A surface that mixes charged side chains with exposed aliphatic and aromatic ones poses a double problem: a binder must cover the oily groups while finding partners for the polar groups it takes out of water. Here that surface belongs to a GNAT-family acetyltransferase from Colwellia, and the binder is a nanobody. Every structure and outcome described is computed, not measured.

The target sequence is: MSDLFRQNIIVENRRVRLVPFTHESSAGLVDIVYDEETWLHMPNNIKNRKDFENYINETVSEREKDISYPFIIIDKASGKIAGSTRLALFDYDVMSLEMGWTWFCSEFRGTGLNKACKHALLNYLFSELGFERITFCVESTNTRSRKAVLKLGATEEGTMGKCFRHEDGNLYDYVMFSLLKDEWPKINREIFSEFNTF

The starting nanobody is: QVQLQESGGGLEQPGGSLRLSCATSGVIFRIHSTGWYRQAPGKQRELVATFRYGGRTNYADFVEGRFTISRDNAKNTVYLQMNGLRPEDTAVYYCHAIILNPRSGPASEYWGQGTQVTVSS

Folding the sequences together gives this model.
């Protein structure tokens, strides 16, 4: 496998374009990251330019250190930056990774952009890179995200009880989901048909 | 709260061996990597070895095949077997972990307090 972290990965479909999270590509996030609703489900609380610069630097640094591959999500119709998502936990022996750390500004939540974003990435990972297994991990009470993952055609593999302590001091359960390469042709045809141009 | 506890340091002769252990405790979601760094007096902290998710290992050039990193998943413990010790290996050895946050945001780094390795000259 080529060193993916050194490659500039750009994926897109008819709705969305994902580009690597860089200092340049992330500059427009300043317009959307100071929204408390955006950060409601996250520990980050970006309140000022220093917080924003730290978030950018840390995110770019993760790719440089081979920890995660972050993307900027662009809504093609409007040209607006809509949020970010990441790939992490790469395992090239079994060809698996985890997709997540996804957030959208309020304008784009509930608009189908998450489905478009996931299609662009899943199709690339399964069809072009030959990944065998893509996982998603969602806090058990995050009903919206759990439903969104299930709507991608993912299989719930199980619940990890009290596996992470949040900033409020409480322990939370997380649910593991997966999509497999063998499942993808059928899922792509049946669930993601709007992205398969005919 | 995640804590890293090193053990196994001490005084050794040139050519001797030591085995360092790093036990991780607390609620741990997903470990991207665990590894060892060292810092000799007056020098910058430097990588010795890492063990990444998926079993991939990496070693600094100065290790020259003398050290081996390994993991016991049942004990949440990472080891550094140090053979062929030299006086220049004298340093404080630190356990290091990068742990992914299952929510949004960057990974978190964790460091142990260090264990002294001294190789007599």
């Amino acid at each position: 496998m080529s060193d993916l972290f050194r490659q500039n990965i750009i994926v897109e479909n008819r709705r969305v374009r994902l580009v690597p999270f860089t200092h340049e590509s992330s500059a427009g996030l300043v317009d959307i990251v100071y929204d408390e609703e955006t950060w409601l489900h996250m520990p980050n609380n970006i309140k000022n330019r220093k917080d924003f610069e730290n978030y950018i630097n840390e995110t770019v640094s993760e790719r440089e250190k081979d920890i995660s591959y972050p993307f900027i999500i662009i809504d093609k119709a409007s040209g607006k930056i809509a949020g970010s998502t990441r790939l992490a936990l790469f395992d090239y022996d079994v060809m698996s990774l985890e997709m997540g750390w996804t957030w959208f500004c309020s304008e784009f939540r509930g608009t189908g952009l998450n489905k478009a974003c996931k299609h662009a990435l899943l199709n690339y990972l399964f069809s072009e890179l030959g990944f065998e297994r893509i996982t998603f991990c969602v806090e058990s009470t995050n009903t919206r995200s759990r439903k969104a993952v299930l709507k991608l055609g993912a299989t719930e593999e199980g619940t990890m009880g009290k596996c992470f302590r949040h900033e409020d001091g409480n322990l939370y359960d997380y649910v593991m989901f997966s999509l497999l390469k063998d499942e993808w042709p059928k899922i792509n045809r049946e669930i993601f048909s709007e992205f398969n141009t005919f | 709260q995640v804590q890293l506890q090193e053990s196994g340091g001490g005084l050794e002769q040139p050519g001797g061996s030591l085995r360092l252990s790093c036990a991780t405790s607390g609620v741990i979601f997903r470990i991207h990597s665990t590894g060892w760094y060292r810092q000799a007096p007056g020098k910058q902290r430097e990588l010795v070895a890492t063990f990444r998710y998926g079993g991939r290992t990496n070693y600094a050039d100065f290790v020259e095949g003398r050290f081996t990193i390994s993991r016991d998943n049942a004990k949440n413990t990472v080891y550094l077997q140090m053979n062929g010790l030299r006086p220049e290996d004298t340093a404080v050895y630190y356990c290091h972990a990068i742990i992914l946050n299952p929510r949004s945001g960057p990974a978190s780094e964790y460091w142990g307090q260090g264990t002294q390795v001294t190789v007599s000259s």

The first trial puts glutamine in place of Ile99 and phenylalanine in place of Pro106, both in the binder's CDR3 loop, and presumably makes a superior binder. Proline touches only the target's Glu58, whereas the larger ring lies along a helix, against Tyr55, Glu58, Thr59 and Glu62. Gln99 grazes the target's Phe164, where isoleucine has no lasting partner. This trial cannot divide the credit, and both swaps are carried forward.

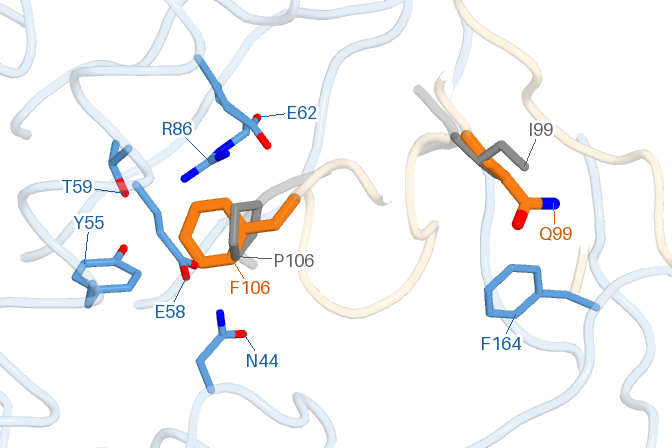
Phenylalanine for Pro106 and glutamine for Ile99 near target Tyr55, Glu58, Glu62 and Phe164, with old side chains gray, new ones orange and target residues blue. Each close-up shows one of several predicted models, with close polar atoms joined by dashes; a bond that most other predictions lack is treated as absent in the text.

With valine in place of Arg30 in CDR1 and histidine in place of Gly105 in CDR3, the nanobody is predicted to bind far more loosely. Arg30 forms a salt bridge with the target's Glu98, and the Gly105 backbone hydrogen-bonds to the target's Arg86. The variant cannot be placed reliably, so lost charge pairing and crowding are only possible causes.

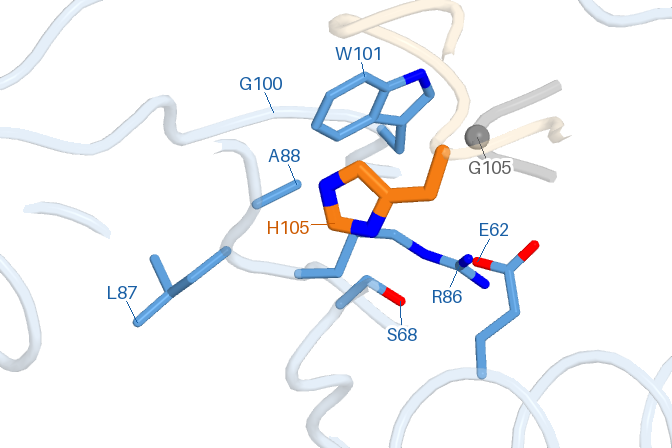
Histidine for Gly105, overlaid on the earlier design's pose, near target Glu62, Arg86 and Trp101.

Against the best design so far, isoleucine in place of Asn101 in CDR3 ranks lower for predicted binding. Both side chains rest on the target's Phe164, but the variant loses a hydrogen bond from its backbone to the target's Trp101. A branched side chain may suit this stretch of loop less well.

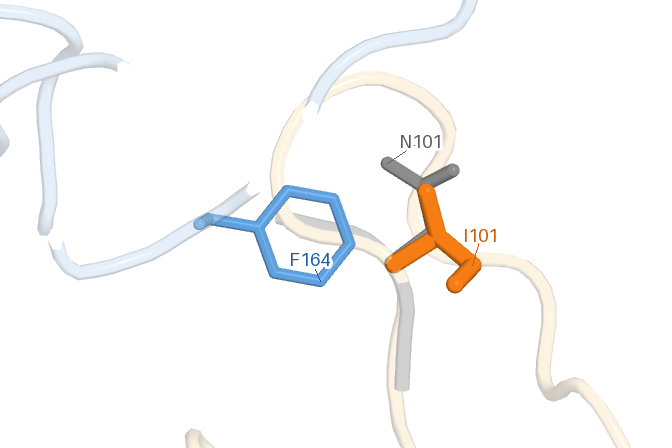
Isoleucine for Asn101 beside target Phe164.

With lysine in place of the same Asn101, interaction is expected to be strongly disfavoured. This time the bond to the target's Trp101 survives and the packing against Phe164 goes. Neither loss accounts for both results, which suggests that the small, neutral amide suits the loop as a whole.

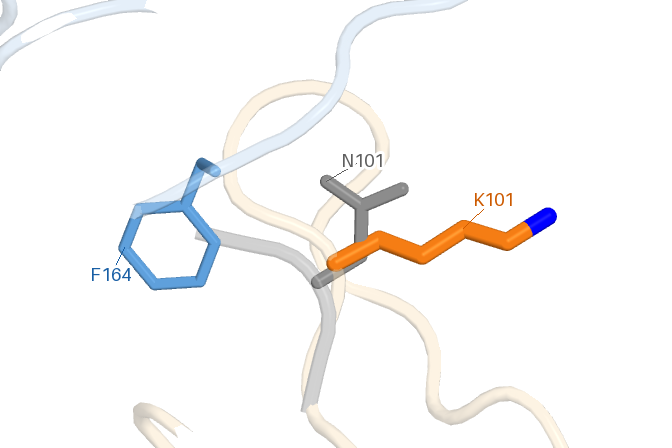
Lysine for Asn101 beside target Phe164.

Methionine in place of Ile98 in CDR3 is a probable wash, and is not kept. Either hydrophobic side chain covers the target's Ile67. Hydrogen bonds from binder His32 to target Asp66 and from binder Asn101 to target Trp101 disappear at no evident cost.

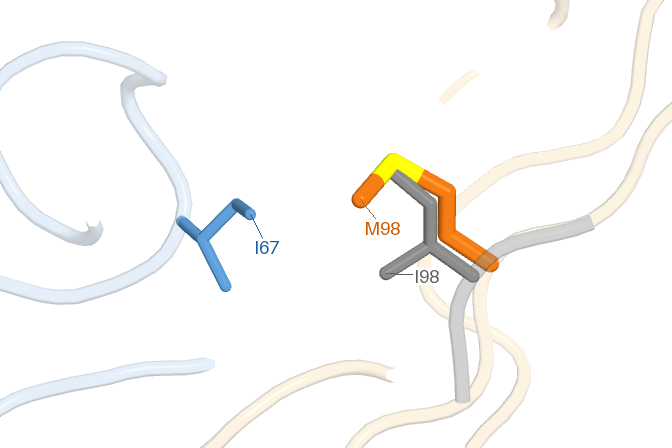
Methionine for Ile98 beside target Ile67.

Aspartate in place of Leu100 in CDR3 gives a far worse predicted binder. Leucine lies against the target's Leu89 and Trp101, while aspartate keeps only Leu89. The likely penalty is that of drawing a carboxylate out of water and into nonpolar surroundings.

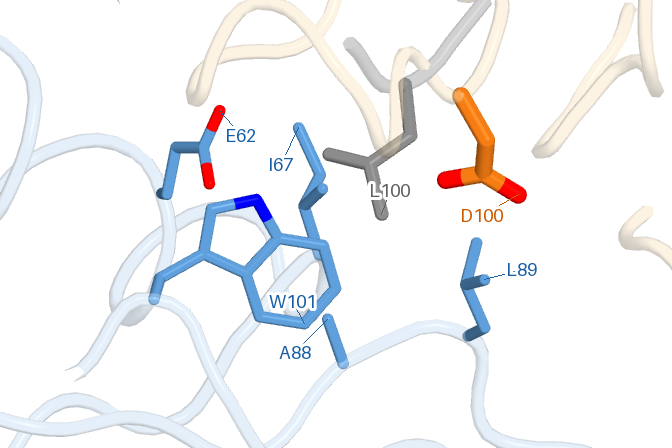
Aspartate for Leu100 among target Ile67, Leu89 and Trp101.

Serine in place of Phe29 in CDR1 presumably leaves the binder on par with the best design so far. The ring touches the target's Cys137, Met160, Cys163, Phe164 and Tyr174; serine reaches only Cys163, but hydrogen-bonds to its backbone. The new bond may compensate, or the ring may contribute less than its broad footprint implies. Phenylalanine stays.

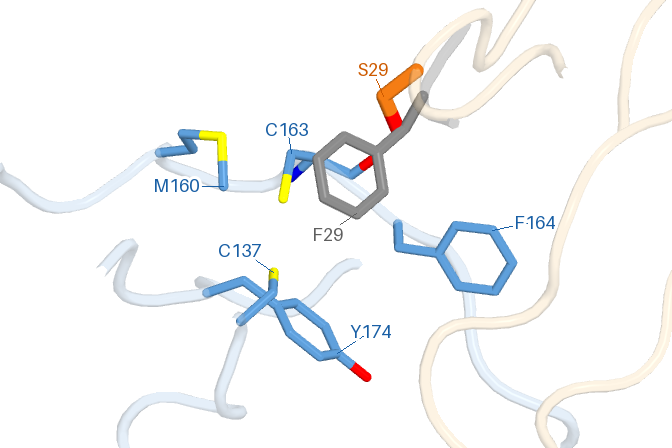
Serine for Phe29 near target Cys137, Met160, Cys163, Phe164 and Tyr174.

Once it has isoleucine in place of Val27 in CDR1 and serine in place of Gly54 in CDR2, the nanobody is modelled to bind more loosely. Position 27 still meets the target's Phe164, and serine settles against the target's Asp91, which glycine only brushes. The binder's Asn101 loses its backbone bond, but that loss is tolerated in the methionine trial, so the contacts convict neither swap.

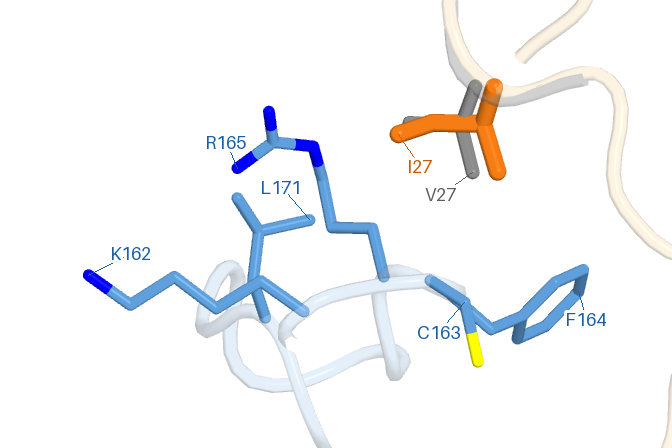
Isoleucine for Val27 near target Cys163, Phe164, Arg165 and Leu171.

Compared with the best design so far, isoleucine in place of His32 in CDR1 ranks higher for predicted binding, and is kept. It preserves contact with the target's Ile67 and gives up histidine's hydrogen bond to the backbone of Asp66, which the binder's Arg52 now engages. Plausibly, an aliphatic side chain is the better neighbour for Ile67 while the target's backbone still has a polar partner.

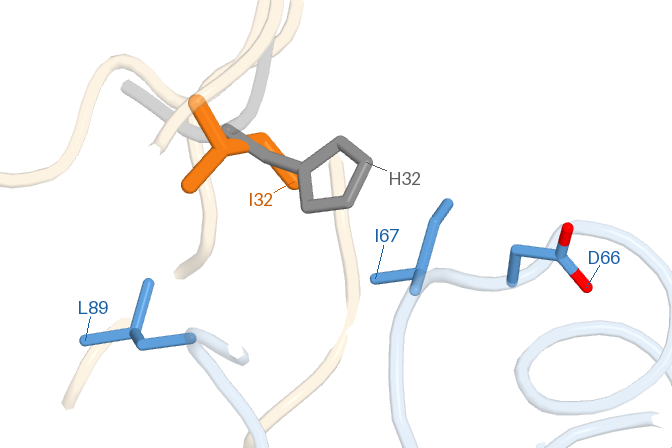
Isoleucine for His32 near target Asp66, Ile67 and Leu89.

With glycine in place of Ser104 in CDR3, interaction is expected to be favoured, and this swap is also adopted. Serine rests on the target's Pro43, whereas glycine merely skims Met42, Pro43 and Trp101. The gains lie elsewhere: the binder's Gly105 backbone bonds to target Asn44, its Glu109 pairs with target Lys65, and its Ile98 regains contact with target Ile67. Glycine's conformational freedom may let the loop seat more comfortably.

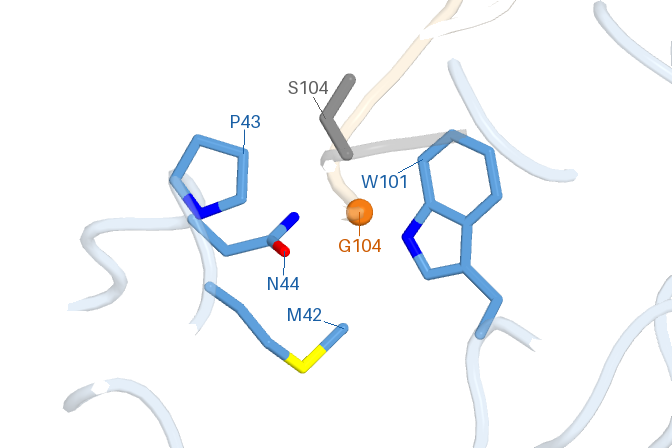
Glycine for Ser104 near target Met42, Pro43, Asn44 and Trp101.

Lysine in place of the neighbouring Gly105 is a probable impairment, and a large one. It gains a salt bridge with the target's Glu58 but forfeits glycine's backbone bonds to Asn44 and Arg86, while the binder's Leu100 leaves the target's Trp101. The new ion pair apparently cannot pay for disturbing the loop.

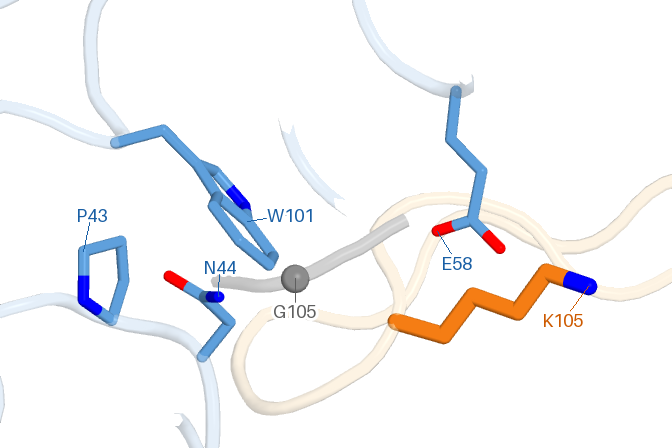
Lysine for Gly105 near target Pro43, Asn44, Glu58 and Trp101.

Isoleucine in place of Gln99, a return to the starting residue, gives a worse predicted binder. Glutamine by now lies against the target's Phe164, while isoleucine finds no stable contact. The binder's Val27 also leaves Phe164, and its Gln1 loses a bond to the backbone of target Arg165. This isolates part of the first trial: glutamine helps in its own right, at least in the present design.

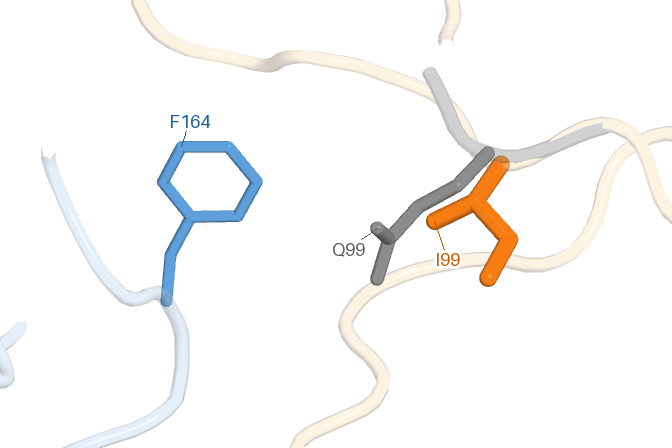
Isoleucine for Gln99 beside target Phe164.

Asparagine in place of Pro102 in CDR3 presumably makes the binder far inferior to the best design so far. Proline sits against the target's Phe164 and Tyr174, and no trustworthy pose emerges for the variant. Proline both restrains a backbone and packs well on aromatic rings, and either property may be missed.

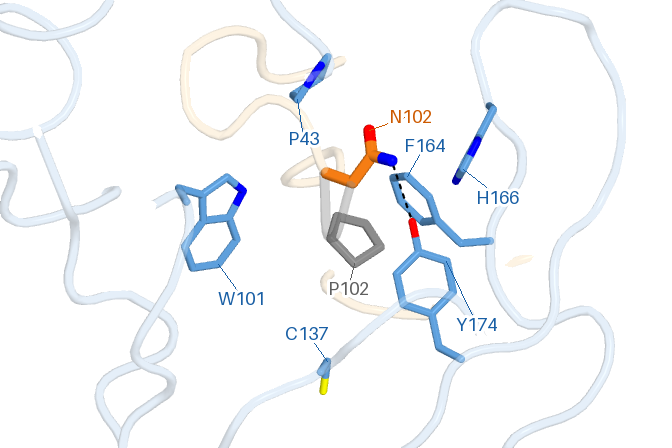
Asparagine for Pro102 near target Trp101, Phe164, His166 and Tyr174.

With tyrosine in place of Gly105, the nanobody is predicted to bind more loosely. The backbone bonds to the target's Asn44 and Arg86 persist, and the ring adds contacts with target Trp39, Met42, Tyr55, Arg86, Trp101 and Trp103, although the binder's Phe106 loses target Glu62. The contacts alone explain this poorly. Together with the lysine result, it suggests that bulk here costs more than it earns.

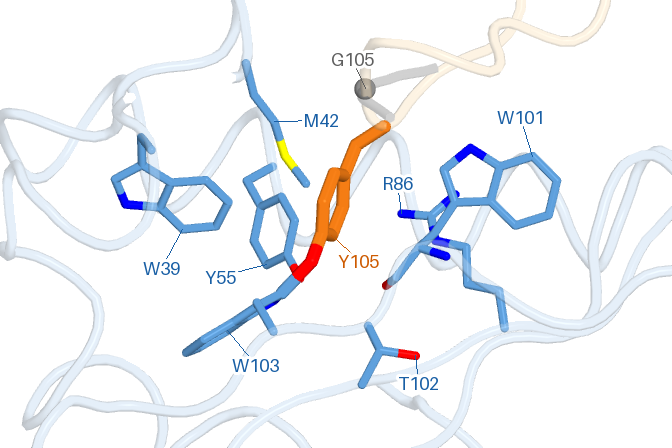
Tyrosine for Gly105 among target Trp39, Met42, Tyr55, Arg86, Trp101 and Trp103.

Set against the best design so far, a variant with tyrosine in place of Phe29 in CDR1 and aspartate in place of Tyr53 in CDR2 ranks far lower for predicted binding. Phe29 occupies the patch around the target's Met160, and Tyr53 covers the target's Leu89 and Asp91. The variant's pose is uncertain. Repulsion from Asp91 or an awkwardly buried hydroxyl could be responsible, but the swaps are not tested apart.

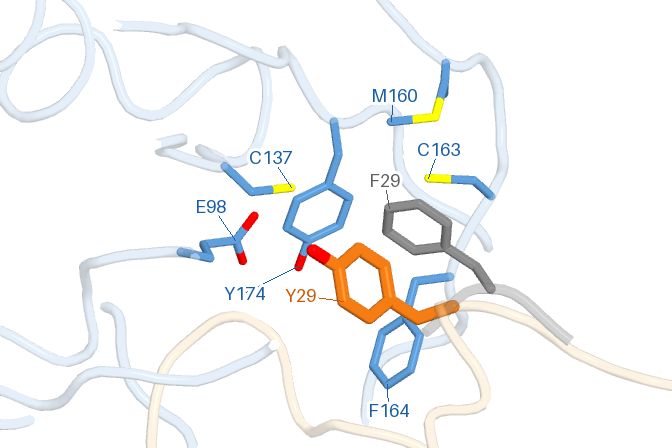
Tyrosine for Phe29, overlaid on the earlier design's pose, near target Glu98, Cys137, Met160 and Phe164.

With tyrosine in place of Phe106 in CDR3, interaction is expected to be strongly disfavoured. Tyrosine hydrogen-bonds to the target's Asn44 and the backbone of Tyr55, and still touches Tyr55 and Glu58, but loses phenylalanine's packing against Thr59, Glu62 and Arg86. Satisfying the hydroxyl seems to draw the ring out of its broader seat.

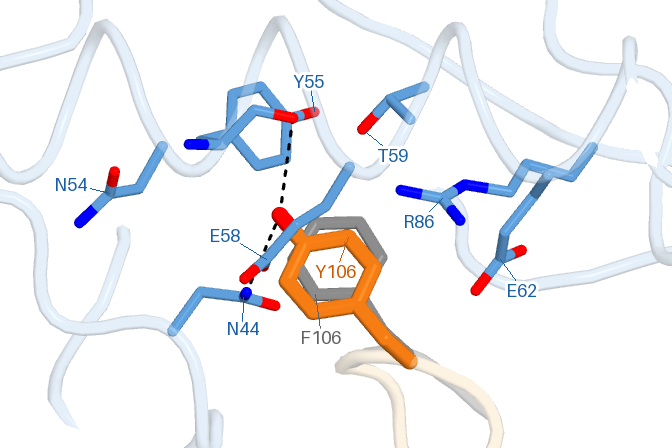
Tyrosine for Phe106 near target Asn44, Tyr55, Glu58, Thr59, Glu62 and Arg86.

The best design overall carries Ile32, Gln99, Gly104 and Phe106 as its changes from the start. It ranks far above the starting nanobody for predicted binding, and its interface is modelled with confidence.

Its sequence is: QVQLQESGGGLEQPGGSLRLSCATSGVIFRIISTGWYRQAPGKQRELVATFRYGGRTNYADFVEGRFTISRDNAKNTVYLQMNGLRPEDTAVYYCHAIQLNPRGGFASEYWGQGTQVTVSS

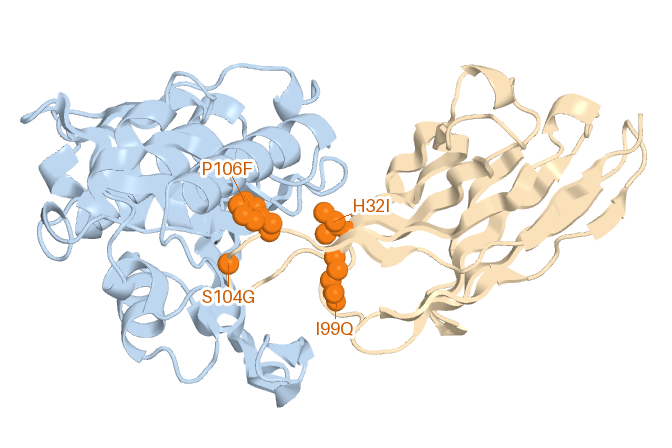
The whole final complex, with the target pale blue, the binder pale orange and the side chains that differ from the start as orange spheres.

The predictions favour a binder whose CDR3 carries most of the interface. It offers nonpolar side chains at key points: Leu100 against the target's Leu89 and Trp101, Pro102 against its Phe164 and Tyr174, and Phe106 along its helix from Tyr55 to Glu62. Neutral amides are preferred at binder positions 99 and 101, beside the target's Phe164, and glycines at 104 and 105, where the loop's backbone meets the target's Asn44 and Arg86. In CDR1, isoleucine is favoured at 32, next to the target's Ile67. The binder's Arg30, paired with target Glu98, and Tyr53, on target Leu89 and Asp91, are prudent to keep, though neither is changed alone. Position 98 tolerates methionine, and position 29 serine.

The predictions discourage an acid at binder position 100, isoleucine or lysine at 101, asparagine at 102, bulk at 105 and a hydroxyl on the ring at 106. On this surface, an added hydrogen bond, salt bridge or patch of packing is no assurance of better predicted binding when it disturbs the way CDR3 already sits.